# Designing a minibinder against a Pseudoalteromonas diguanylate cyclase

Target sequence: MNRHGFHQSVNKLDDKSGFLLIADINNFKSINDRFGHNIGDKVLHRVAQTLKEQVRGSDIVARYVGEKFVIFFPSQDSDQLKLISHRLICSVSALDFSDLNENLTQVTISVGLDKGSVEANHFELLYEKADTLLYKAKSSGKNQFIMGHLERVTV

Starting binder sequence: NKLKKRIFREFLKFFLKYLKAFKKYVKKNPEKITEEERKDDIEFHKTHRKMMKEKAKEGDSPILQEVIKNLEEAIELLENL

Folding the sequences together gives this model.
């Protein structure tokens, strides 16, 4: 599913509150530089299939831009989303690409996610929040997720 | 090769942490797991159990057996909800 299809799907929802997750393939430029665009496209396809297999029918998955994937979860349970985020990262890291090239030993993703609304007038803010958290996951070592605290300080 | 074996070992450590957290979540929150989620989670863990048992035929290890044990426990927990 592409960016347009993602927005069509979320616009059909009665409740547009939930979690927005942005996933990005680590070192994807290096994969293209080392192995070529054809292998890079196959990597994108397999990562997309893996992410789709790890979510539920109510979850909306799209390849949004380049090597970025966006997932909307209509769930309010942050502990559940931590488990799902962990599972997504784990499942991508376990993919075997040796059939494409023996030197393509591992592909990983980094993840940012935050709670909010995917309503048209709120989506850009939620996207920017999740994307900021994604950037922090990348700069903190990659191959991890960072979830926003969503609420104000709790004690 | 050595690099591939190291990558797999690090994956197993990471996956084991996930499995332990997953079991704890299900035990604490059985009411929050819908029937659709239960079926999807059973399929996920069964698929990975099959993969890990096949990997064990290629080269077993204590951590791989611990992962398999935790996969089996997660499946049993979900099936008994």

The target was a diguanylate cyclase, possibly a single domain of it, from an unclassified Pseudoalteromonas. The site centered on a helical stretch from D79 to A94, with Q54, R56, D77, T105 and Q106 around it. All structures and binding outcomes here came from computation, and none was measured. The 81-residue starting binder, which served as the initial running best, could not be placed reliably on the target.

## The binder's first helix

The first design changed K to H at position 17, a residue with no assignable contacts because the starting pose was uncertain. Predicted affinity decreased. The pose remained uncertain, leaving no structural explanation, and K17 stayed.

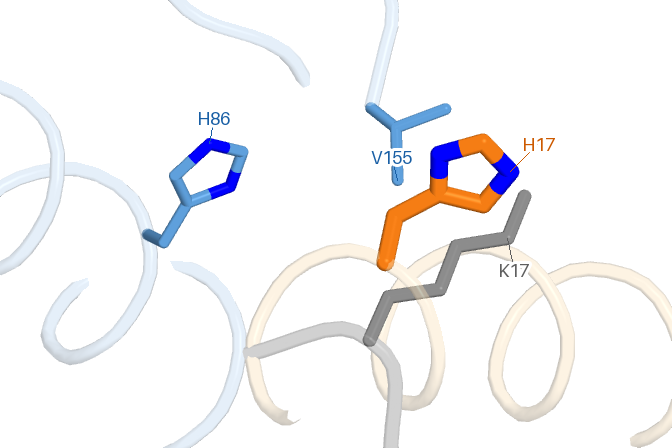
K to H at binder position 17 near target H86 and V155, with the old side chain gray, the new one orange and target residues blue. Only one of the repeated predictions is pictured each time, with dashes for its possible hydrogen bonds; the description keeps to bonds found in a majority of the models.

Next came F to R at position 11, where the original partners were likewise unknown. Computed binding went up, and this became the running best. R11 lay against target S93 and A94. Its long, flexible side chain may have suited this partly polar surface and helped settle the pose.

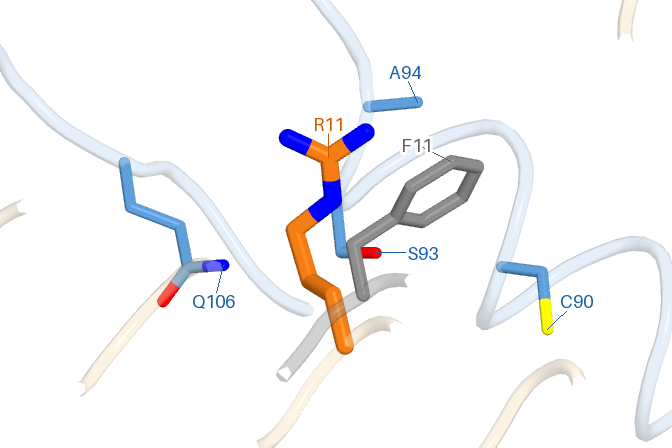
F to R at position 11, with target C90, S93, A94 and Q106.

## Helix 2 and its neighbors

The mutation H to F at position 48 replaced a residue with no consistent target contact. Predicted affinity increased sharply, and the mutation was kept. F48 rested on target A94, as did the binder's M51. Meanwhile R11 left A94 to contact and hydrogen bond with Q106, which binder I7 no longer touched. A nonpolar ring probably covered alanine's small methyl group better than polar histidine could.

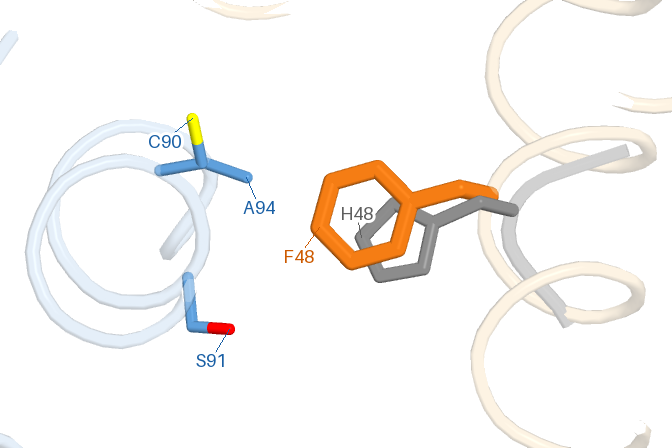
H to F at position 48, with target C90, S91 and A94.

Another design combined F to M at position 14, Y to F at position 18 and K to E at position 46. F14 had touched target H86, I89 and C90, and Y18 had touched L83, H86 and R87, while K46 had no regular partner. The combination was predicted to be strongly deleterious. No reliable pose emerged, and the loss could not be divided among the smaller side chain, the missing hydroxyl and the reversed charge.

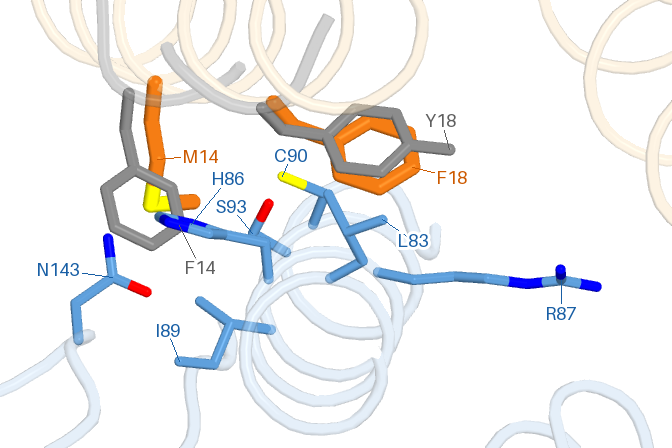
Y to F at position 18 and F to M at position 14, with target residues including L83, H86, R87, I89 and C90.

Then came Y to I at position 25, E to R at position 37 and F to W at position 48. Y25 had hydrogen bonded to target D77 and lain against D79, Q80 and L83. E37 had formed a salt bridge with R56, and F48 had covered A94. Computed binding went down. I25 retained only D79 and L83, R37 brought a positive charge close to target R87, and W48 reached C90 as well as A94. The binder's R11 also lost its hydrogen bond to Q106. Lost polar contacts and charge repulsion were plausible causes, though no mutation was isolated.

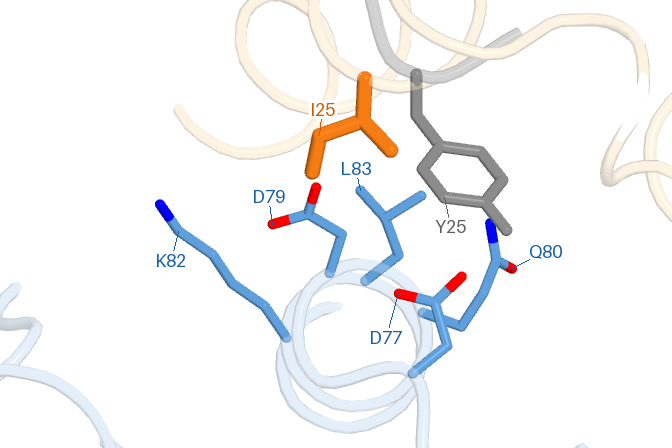
Y to I at position 25, with target D77, D79, Q80, K82 and L83.

Changing D to G at position 41 removed a side chain that formed a salt bridge with target R87. The mutation was predicted to be neutral, and the running best stood. G41 had no stable partner, and R11 lost contact with Q106. The salt bridge apparently contributed little here, as often happens when charged groups are also well solvated by water.

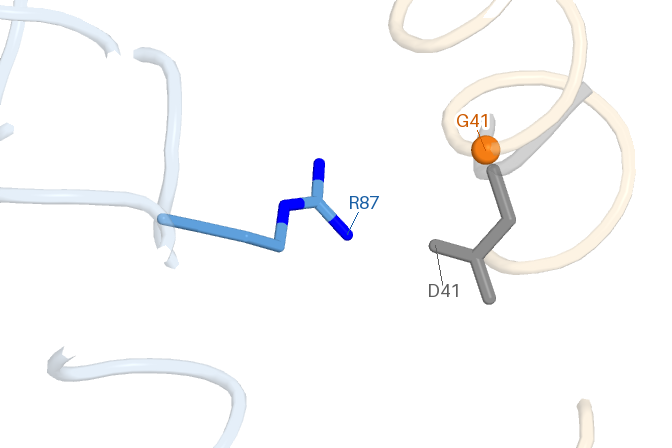
D to G at position 41, with target R87.

## The aromatic face of helix 1

The next design tried Y to W at position 18, where tyrosine sat against target L83, H86 and R87. It was expected to be a much weaker binder. Its placement on the target became uncertain, perhaps because the larger indole could not fit the space that tyrosine occupied.

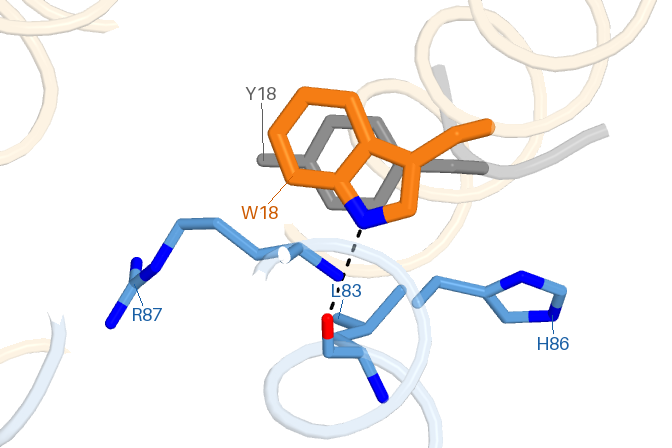
Y to W at position 18, with target L83, H86 and R87.

F to M at position 14 was then tested alone, replacing the ring that met target H86, I89 and C90. Predicted affinity decreased. M14 kept only C90, although binder I7 regained Q106. Methionine seemed to lose the ring's coverage without offering a new interaction in return.

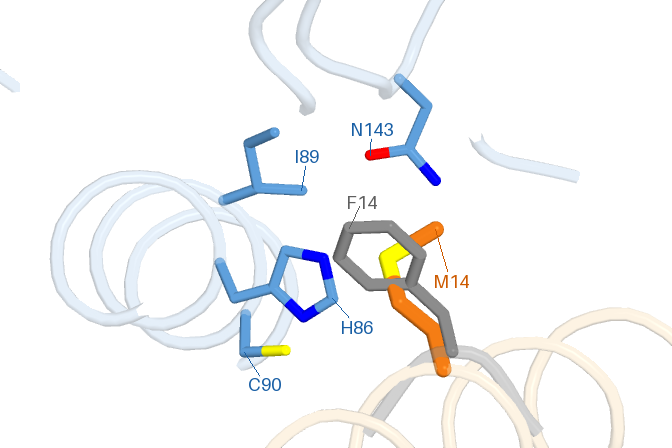
F to M at position 14, with target H86, I89, C90 and N143.

One design joined R to M at position 11, F to I at position 15 and M to Y at position 51. R11 had hydrogen bonded to target Q106, F15 had touched C90, and M51 had touched A94. Computed binding went down steeply. The model found no dependable pose. All these mutations reshaped the surface facing C90 and A94 or nearby Q106, so any could have contributed.

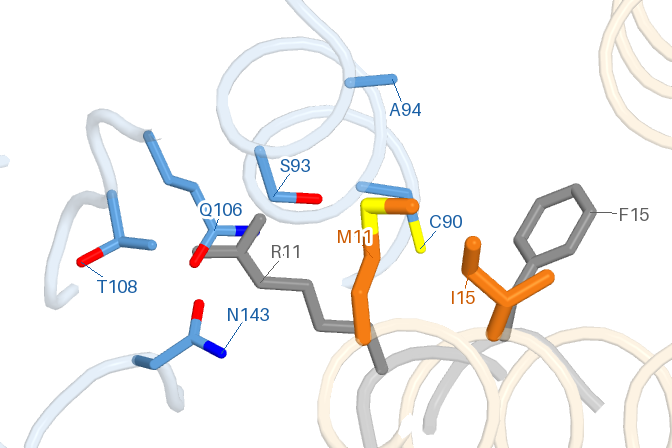
R to M at position 11 and F to I at position 15, with target residues including C90, S93, A94 and Q106.

A single mutation, F to T at position 15, replaced the ring resting on target C90. This was predicted to impair binding severely, and the binder had no well-defined placement. Threonine is short, polar and less favorable in helices, so it may have weakened both the contact with C90 and the binder's own structure.

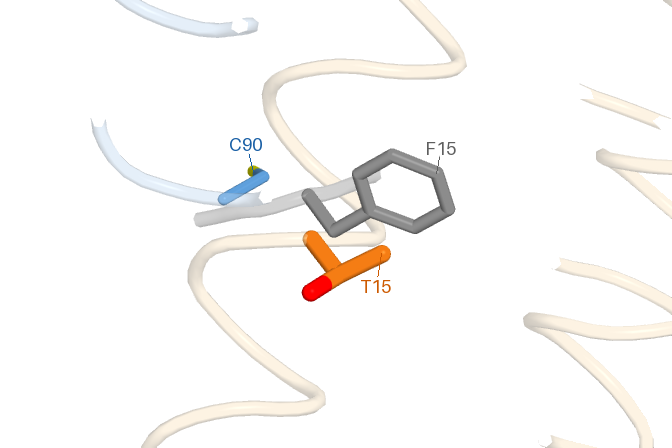
F to T at position 15, with target C90.

With F to I at position 22, the residue replaced was one that leaned on target L83. Predicted affinity decreased greatly. I22 still touched L83, so the contacts did not explain the drop.

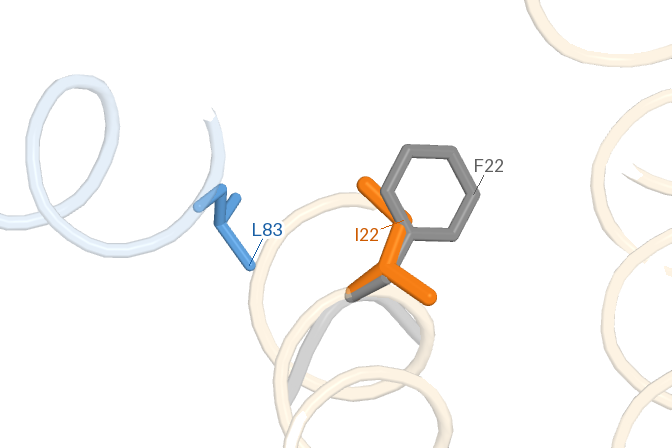
F to I at position 22, with target L83.

The following design carried F to Y at position 15, Y to T at position 25 and M to Q at position 51. The old residues had met target C90, the patch from D77 to L83, and A94, respectively. A far weaker binder was expected, and its pose was unresolved. Adding polar groups beside nonpolar C90 and A94 may have been costly, as may shortening Y25, but these effects could not be separated.

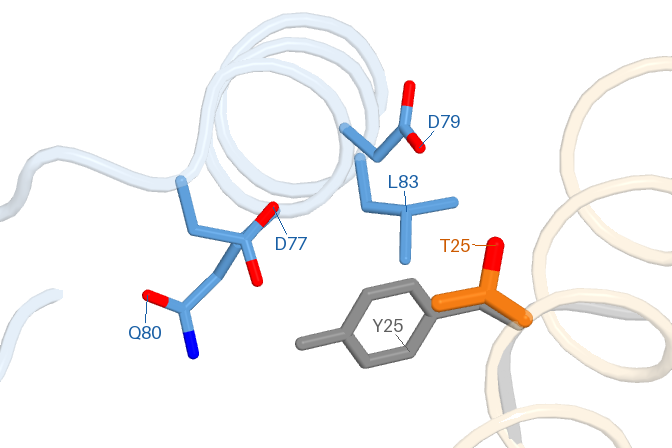
Y to T at position 25, overlaid on the earlier design's pose, with target D77, D79, Q80 and L83.

Y to G at position 18 removed the side chain lying across target L83, H86 and R87. Computed binding went down, though less than with tryptophan. G18 only grazed L83 and H86. This suggested that tyrosine supplied useful packing, but that an empty space was easier to tolerate than an oversized ring.

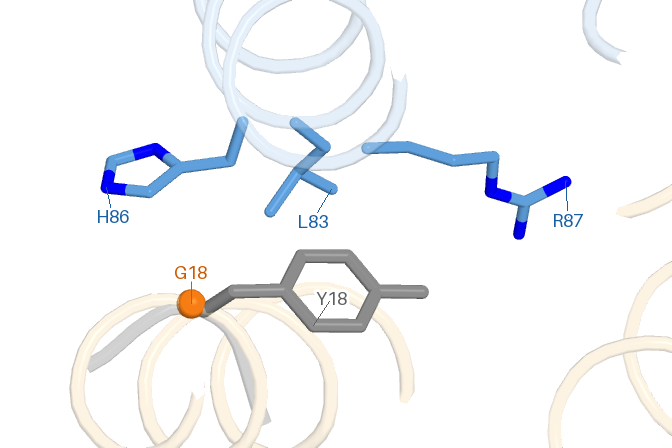
Y to G at position 18, with target L83, H86 and R87.

## Both helices and the connecting loop

Next, R to F at position 11 accompanied F to N at position 14 and E to A at position 37. R11 had hydrogen bonded to target Q106, F14 had covered H86, I89 and C90, and E37 had paired with R56. Together they were predicted to improve binding, and this design became the running best.

The restored F11 lay on C90 and A94, N14 formed a hydrogen bond with H86 involving the backbone, and A37 just brushed R56. Elsewhere in the binder, D41 gained a salt bridge with R56 and I7 touched Q106, while Y18 lost L83 and M51 lost A94. Plausibly F11 took over the coverage of C90 while N14 added a polar contact that methionine could not, but no single mutation could be credited.

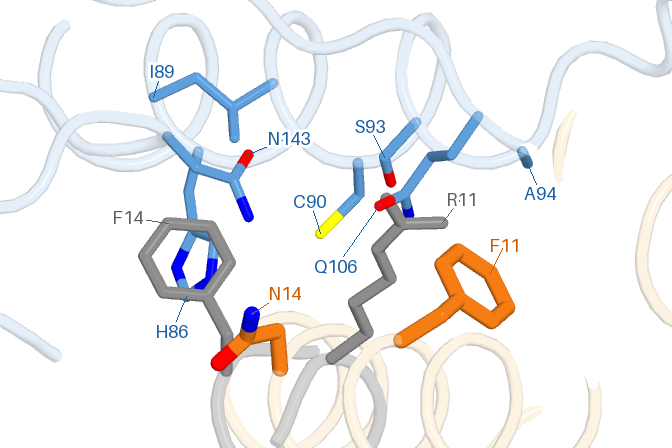
F to N at position 14 and R to F at position 11, with target residues including H86, C90, A94 and Q106.

On that background came K to S at position 4, Y to R at position 25 and K to S at position 32. K4 had touched target T105. Y25 had hydrogen bonded to D77 and met D79, Q80 and L83, while K32, in the loop, had formed a salt bridge with D77. Predicted affinity decreased markedly, and no trustworthy pose remained. Replacing both partners of D77 was a possible cause, despite the positive charge that arginine offered.

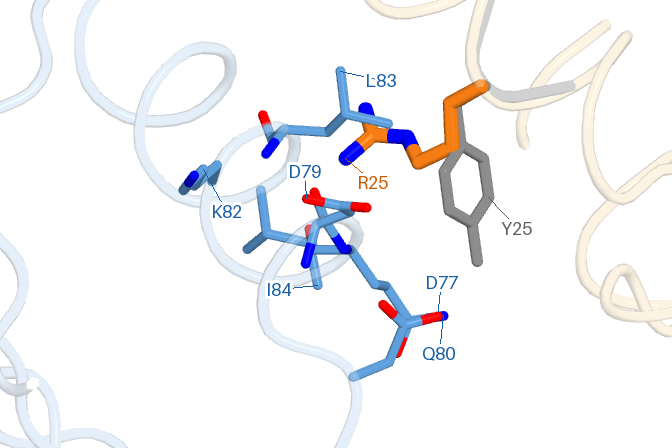
Y to R at position 25, overlaid on the earlier design's pose, with target residues including D77, D79, Q80 and L83.

Another design made Y to Q at position 18, K to L at position 32 and E to G at position 36. Y18 had rested on target H86 and R87, K32 had paired with D77, and E36 had no lasting target contact. The set was predicted to be highly deleterious. The binder could not be positioned with confidence. Losing the ring, losing the salt bridge or loosening helix 2 with glycine could each have mattered.

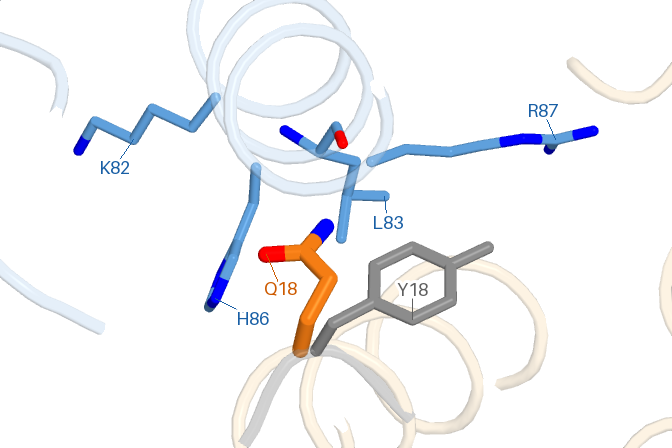
Y to Q at position 18, overlaid on the earlier design's pose, with target K82, L83, H86 and R87.

N to M at position 14, Y to L at position 18 and F to V at position 48 were tried together. They replaced the hydrogen bond partner of target H86, the ring against H86 and R87, and the ring over A94. Computed binding fell a long way, again without a settled pose. Hydrophobicity alone seemed insufficient to replace these shapes and polar groups.

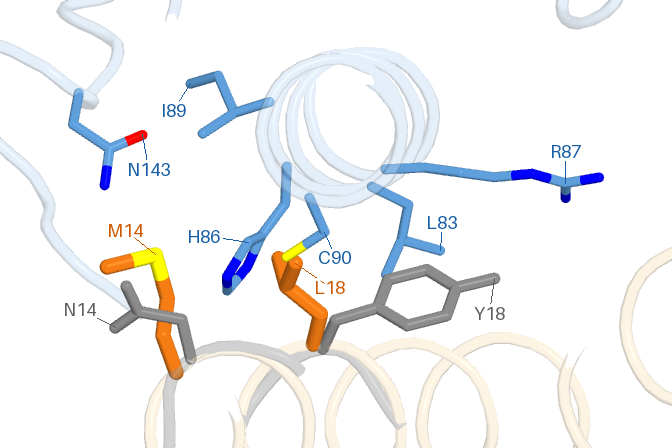
Y to L at position 18 and N to M at position 14, overlaid on the earlier design's pose, with target residues including L83, H86, R87 and C90.

F to I at position 22 was also tested in this background, where F22 made only marginal contact with target L83. Predicted affinity was essentially unchanged, and the mutation was not kept. I22 rested against L83, and binder A37 gained contact with R56. The contrast with the earlier test suggested that the ring mattered less once it was hardly engaged with the target.

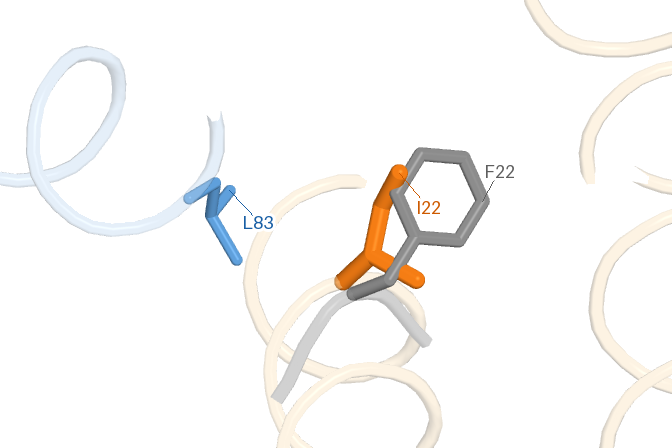
F to I at position 22, with target L83.

## What the predictions favor

The best design overall differed from the start by F to N at position 14, E to A at position 37 and H to F at position 48, with position 11 back at F. It had a confidently modelled interface and was expected to be a much stronger binder than the start.

Final binder sequence: NKLKKRIFREFLKNFLKYLKAFKKYVKKNPEKITEEARKDDIEFHKTFRKMMKEKAKEGDSPILQEVIKNLEEAIELLENL

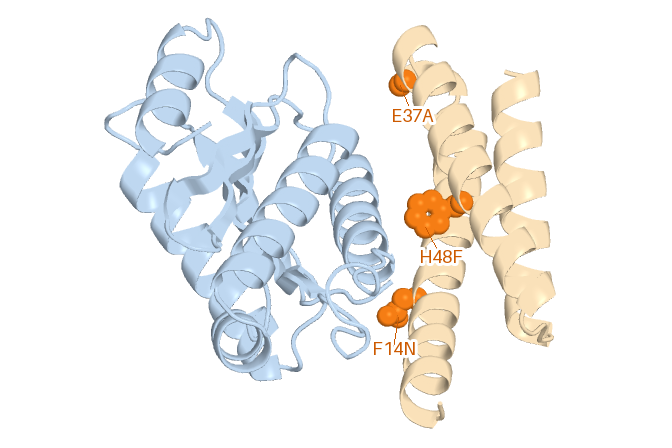
The final complex, with the target pale blue, the binder pale orange and side chains that differ from the start as orange spheres.

The predictions favor phenylalanines over target C90 and A94, supplied by binder F11, F15 and F48. Single mutations supported F15 and F48 most clearly, while position 11 also accommodated arginine. Against target H86 and R87, they favor tyrosine at binder position 18, with N14 alongside, though asparagine was tested only in combination.

Near target D77 and L83, the favored binder had Y25 for packing and hydrogen bonding and K32 for charge pairing, both supported only by combined mutations. Binder D40 and D41 complemented target R56, and D41 also paired with R87, although it was dispensable in an earlier background. Binder F44 lay against Q54 and R87, and K4 and I7 met T105 and Q106.

The predictions argue against tryptophan or glycine at position 18, threonine at 15, methionine at 14 and, more tentatively, positive charge near target R87. Position 22 tolerated isoleucine in only one background, so a mutation is worth rechecking whenever the surrounding interface changes.